# Minibinder variants against molybdenum cofactor cytidylyltransferase

Target, molybdenum cofactor cytidylyltransferase: MFVTGLVLAADGSPRLGVPRQLLAYRGETLLGAALDTARDCGFDQLVVTLGTAADQIRDRIDLDGVRVVDTPHADTGSSSIVPALDAVDRRTDGLVVLRGDQPGITSAAVWSLVAEAATPIGVTRYDDGRGYPCWFGRETFGSLRSLRSDQDLWPLIETGPHPVTDVDALGNLPLSVDTWDDYQTLVGHYTAEPAPPAPISTRARRPSHTRTNL

Starting binder: SEALKAEIARKQEMVQQAVAEAGISASEVRAEWLDFVKFEKEARKGGEEGLRAIIAYLDDLIAKVRRMG

A model of the two together, with the target as the first chain:
Amino acid sequence: MFVTGLVLAADGSPRLGVPRQLLAYRGETLLGAALDTARDCGFDQLVVTLGTAADQIRDRIDLDGVRVVDTPHADTGSSSIVPALDAVDRRTDGLVVLRGDQPGITSAAVWSLVAEAATPIGVTRYDDGRGYPCWFGRETFGSLRSLRSDQDLWPLIETGPHPVTDVDALGNLPLSVDTWDDYQTLVGHYTAEPAPPAPISTRARRPSHTRTNL
Amino acid sequence: SEALKAEIARKQEMVQQAVAEAGISASEVRAEWLDFVKFEKEARKGGEEGLRAIIAYLDDLIAKVRRMG
């Protein structure tokens, strides 16, 4: 079975003012950490979609062994998945979709998803809802090509024509990063109070509500 | 049992690292991983004894993967 991983990293960052993909995370970048996890999954092909930050990402992040798909319009409401399907190897039996801003996705969750994905679509079921990674068998690629934006992926899963299997994973939905509050929640449990002369973070210790039931 | 669940998560990661260090692909252990997933589902019904059985299974799987390289 030939399995392609697709890391979605084309999102714009209008509420952050800097590319979310390049935010510092545990000694590397947010996207760098997500790609390290994706490499650990052992996909037969690994694809990443990049948006308007693509040049900055190429300068800062190791993309060796990753097929890069530039999707400069995806951060303005277009799908990045549709152009990515043109780069997917024709031997692919199934596609695993991950988010480049969710470094908490584990390789174990991906492996379990691939192992149990006996239906056209698999989704990861966490304690607090469905989320990524998601499995799409080759028979669903026609439906994926009809997406108008990446935000239409969950409507396709929930109300579309394909059977969906939930695959259990340990813990809560991995945090994603759209706002500074999201980022502070992701890293802020380990953030010490700022030292003079430069604070790293001053965020209050309240959880972000970035998790969604899709 | 949270300590046991954390140990399971750590051992699952160790399997993936062992595959990478052995120089084999994830596809070469997919059958073994599926067998583990089936075992884990049943073993979780056994409470803490089940969680300890999962840890022991993962130790054996790590050792098996290391021999496959």

All structures and outcomes here are computed predictions, not laboratory measurements.

## Helix 1 beside target L170 and A108

A9L, in the binder's first helix, is predicted to boost binding greatly. Alanine only grazes L170, in a target loop, whereas leucine rests against it. Binder Q16 loses its hydrogen bond and packing with target S107, but the added hydrophobic contact probably outweighs that loss. This design becomes the parent, on which further mutations are made and judged.

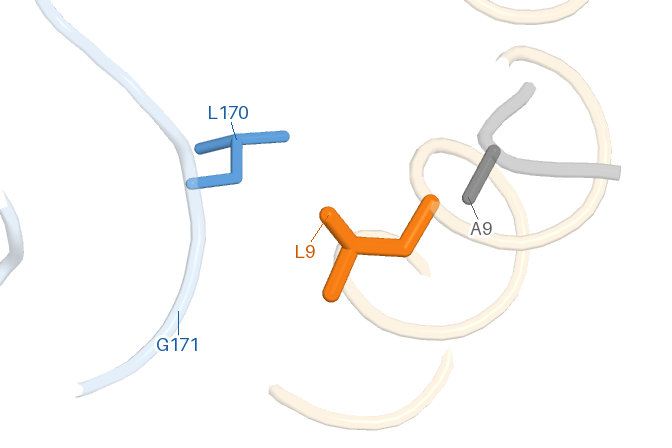
A9L beside target L170 and G171, with the old side chain gray, the new one orange and target residues blue. Only one of the repeated predictions is pictured each time, with dashes for its possible hydrogen bonds; a bond that most other predictions lack is treated as absent in the text.

K5Y, a turn earlier in helix 1, gives a poorer predicted binder. Lysine sits at the edge of contact with target D127 and L170, and tyrosine packs against L170. That packing may not repay the removal of a positive charge near acidic D127. The parent keeps K5.

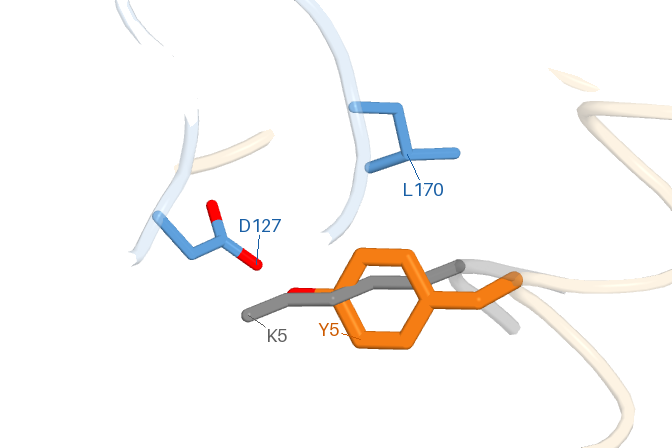
K5Y with target D127 and L170.

Q12M is predicted to impair binding severely. Glutamine and methionine both lie against A108, on a target helix, so the contacts do not explain the difference. Q12 stays.

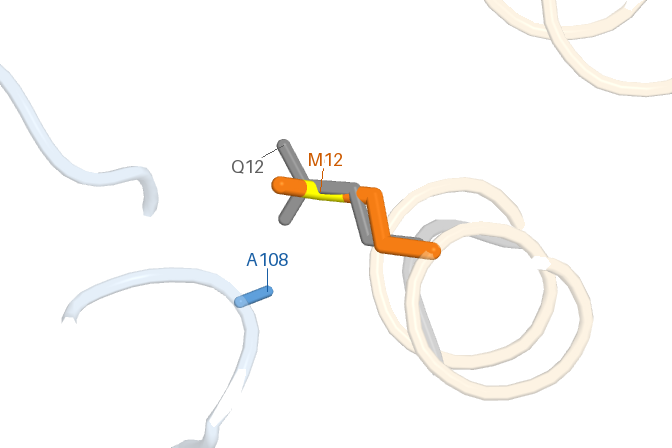
Q12M next to target A108.

## Helix 2 around target W111

A26L, in the binder's second helix, is predicted to destabilize the complex markedly. Alanine contacts target W111. Leucine keeps that contact and reaches target G42 and V114, with a backbone-to-backbone hydrogen bond to G42. Elsewhere, binder Q16 regains packing with target S107, while binder R30 loses target V114. The larger side chain may compete with R30 for space, and it is not kept.

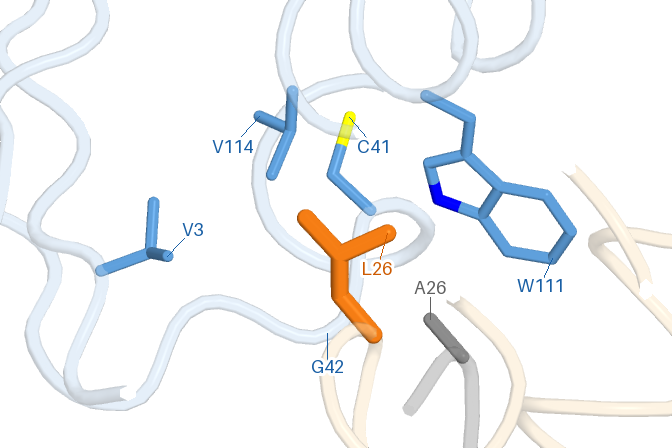
A26L among target V3, C41, G42, W111 and V114.

With W33E, further along helix 2, predicted binding is sharply reduced. The parent's tryptophan lies against target A108 and W111 and hydrogen-bonds to S112. The glutamate design cannot be placed reliably, so its contacts are unknown. A charged carboxylate probably suits this largely nonpolar patch poorly.

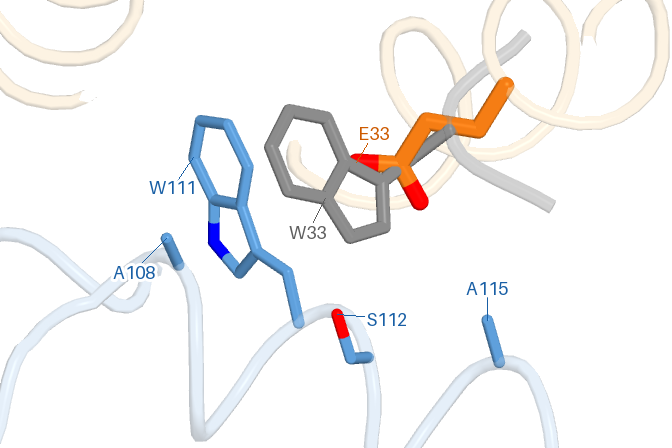
W33E laid onto the parent's pose, with target A108, W111, S112 and A115.

W33I also yields a much poorer predicted binder, with no dependable placement on the target. Isoleucine is hydrophobic, but it is short and branches next to the backbone, so it may fail to span the surface that tryptophan covers.

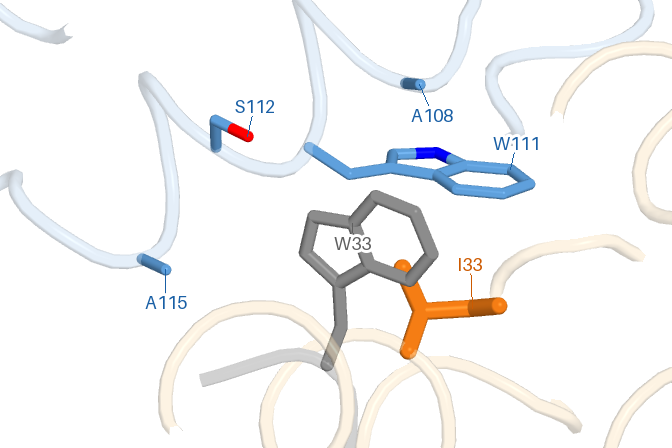
W33I facing target A108, W111, S112 and A115.

W33Y is predicted to diminish binding greatly. Again the binding geometry is uncertain. Tyrosine offers an aromatic ring and a hydrogen-bonding group, but apparently not in a shape that replaces the indole. The parent retains W33.

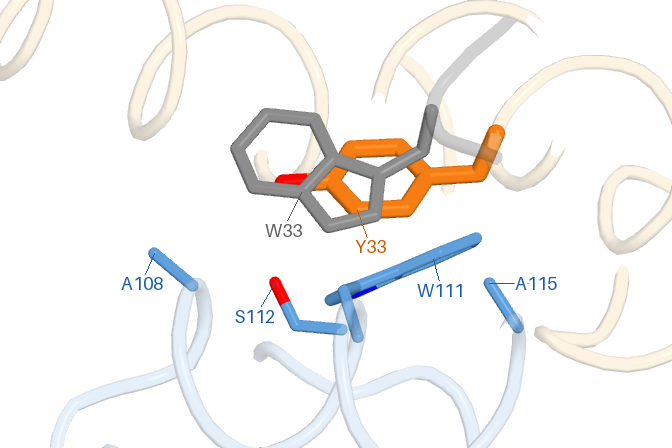
W33Y alongside target A108, W111, S112 and A115.

## The target-facing side of helix 1

Q12V is predicted to destabilize the complex severely. The parent's contact with target A108 gives way to an unresolved pose. Since methionine also fares badly, position 12 may need glutamine's polar amide as well as its reach, and glutamine is retained.

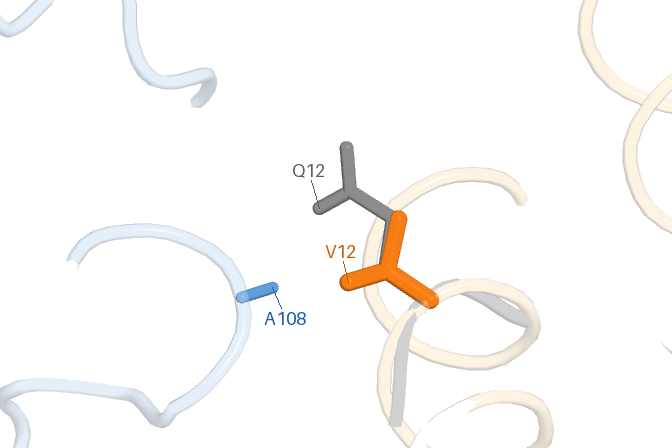
Q12V laid onto the parent's pose near target A108.

V19M makes a far poorer predicted binder and is set aside. Both side chains meet target W111, but with methionine, binder R30 loses its contact with target V114. The longer residue may disturb how the neighboring helix sits.

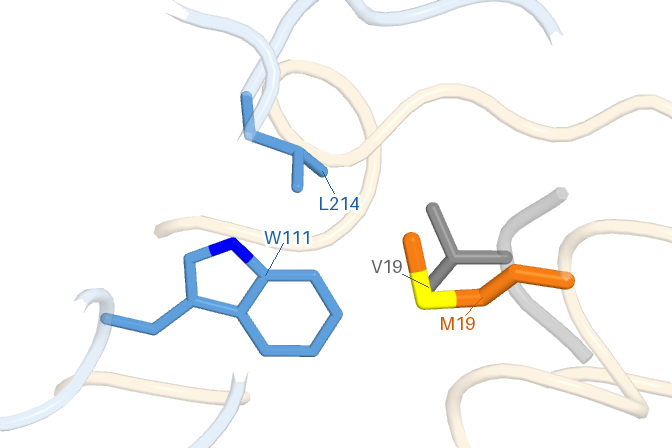
V19M with target W111 and L214.

For V15L, predicted binding is greatly reduced. Valine only brushes target W111, and the leucine design has no trustworthy pose. So slight an original contact does little to explain the loss, though room for a larger side chain may be limited. V15 remains.

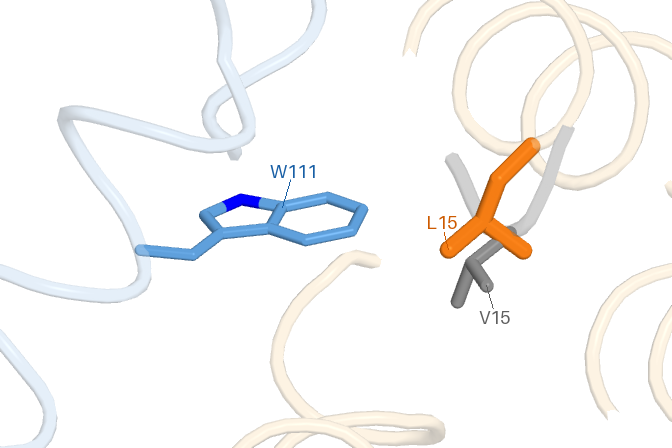
V15L near target W111.

I8K is predicted to impair binding heavily. Isoleucine nestles against target L170, while the lysine design cannot be positioned with confidence. Putting a charge into this hydrophobic pairing is a likely cause, and the parent keeps I8.

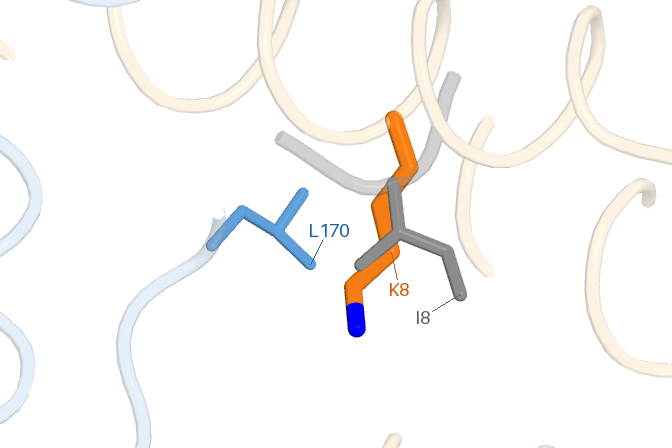
I8K beside target L170.

## Both helices across target D40, S107, A108 and W111

W33M leaves predicted binding essentially unchanged. Methionine keeps the contact with target W111 but gives up A108 and the hydrogen bond to S112, and the binder shifts. Binder K5 and E13 form salt bridges with target D127 and R26, respectively, and binder Q16 hydrogen-bonds to target S107. Meanwhile, binder Q16, V19 and A26 all leave W111.

Unlike glutamate, isoleucine or tyrosine, a flexible, unbranched nonpolar chain seems to permit another arrangement, in which polar contacts offset lost packing. With no clear gain, W33 stays.

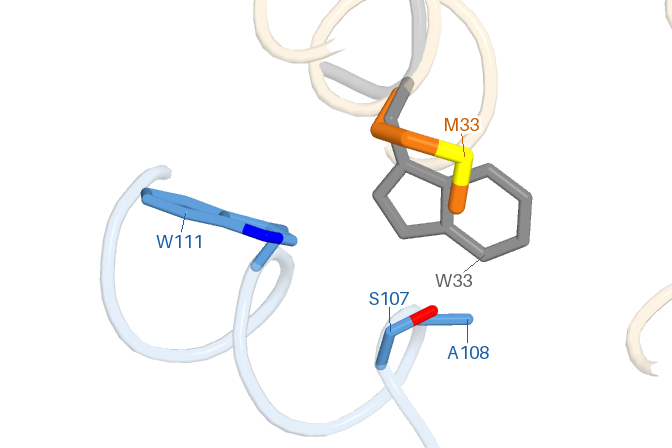
W33M with the parent laid onto the new pose, showing target S107, A108 and W111.

A26R is predicted to diminish binding sharply. Arginine contacts target W111, as alanine does. Binder Q16 trades packing with target D40 for S107, and binder R30 loses target V114. Leucine at position 26 costs the same R30 contact, which suggests that bulk is the shared problem. Alanine is kept.

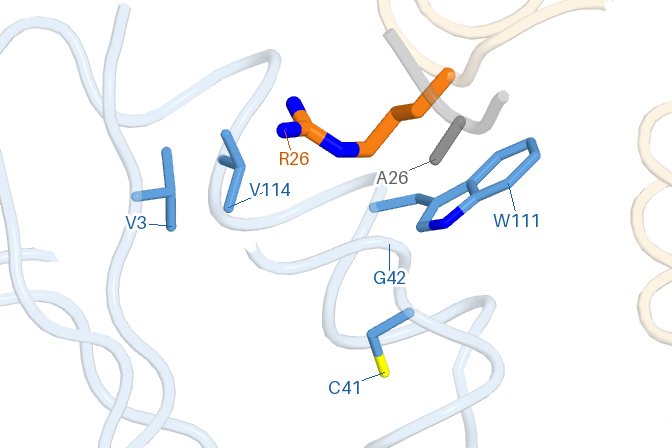
A26R among target V3, C41, G42, W111 and V114.

Q16N, in helix 1, is predicted to stabilize the complex substantially. Glutamine lies against target D40 and W111. Asparagine, one methylene shorter, keeps D40 and hydrogen-bonds to target S107 as the binder moves. Binder K5 gains a salt bridge to target D127, binder A26 meets D40, and binder R30 hydrogen-bonds to the backbone of target M1.

In exchange, binder L9, Q12 and V19 lose their packing with target L170, A108 and W111, respectively. The shorter amide plausibly favors a pose with better-matched polar groups. This design, A9L+Q16N, becomes the parent.

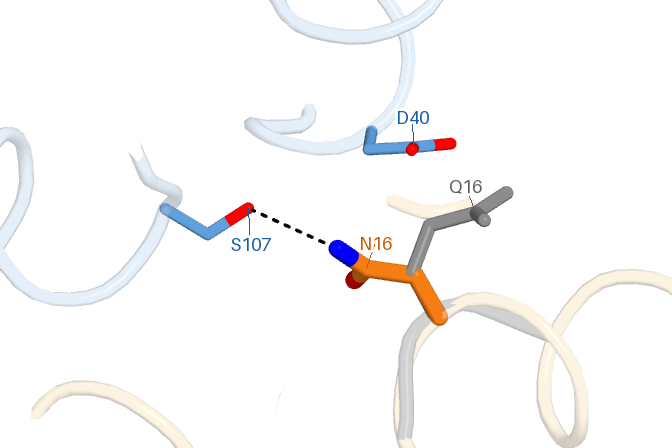
Q16N with the parent laid onto the new pose, showing target D40 and S107.

F36Y, in helix 2, gives a better predicted binder and is carried forward. Both rings sit against target A108. The added hydroxyl may suit a partly exposed position, but the contacts do not account for the improvement.

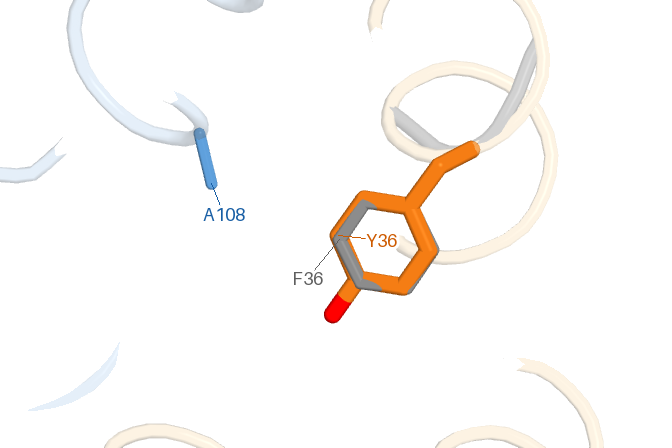
F36Y next to target A108.

## The interface as a whole

The best design overall is A9L+Q16N+F36Y, a far better predicted binder than the start, and its interface is modelled with confidence.

Final binder: SEALKAEILRKQEMVNQAVAEAGISASEVRAEWLDYVKFEKEARKGGEEGLRAIIAYLDDLIAKVRRMG

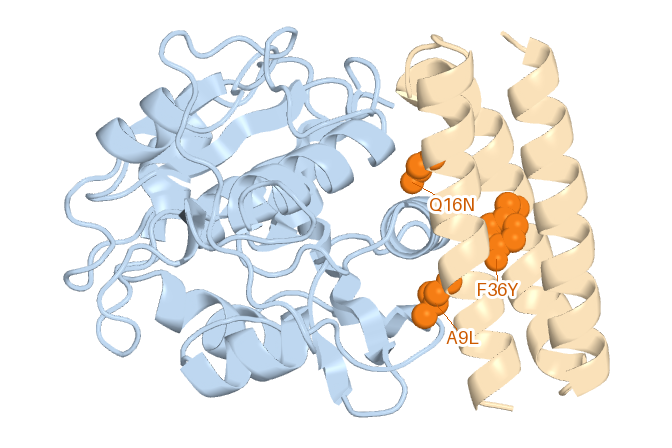
The final complex, with the target pale blue, the binder pale orange and the side chains of A9L+Q16N+F36Y as orange spheres.

The predictions favor a hydrophobic face on helix 2, where binder W33, L34, Y36 and V37 cover the target helix from S107 to A115, around A108 and W111. Tryptophan suits position 33, with methionine the only tested substitute that is tolerated, and tyrosine is preferred to phenylalanine at 36. Near target L170, the favored binder residues are nonpolar I8 and L9, although the benefit of L9 is seen before the pose shifts and its contact is lost.

Polar contacts surround this core. Binder position 16 favors a short amide directed at target S107, and position 12 favors glutamine, which again meets target A108 in the final model. Binder K5, E13, R30 and K41 form salt bridges with target D127, R26, D44 and E116, respectively, though only K5 is tested by mutation.

The predictions argue against larger side chains at binder positions 15, 19 and 26, nonpolar replacements at 12, tyrosine at 5, lysine at 8, and glutamate, isoleucine or tyrosine at 33. They favor side chains that fit the available space and polarity over those that merely touch more of the target.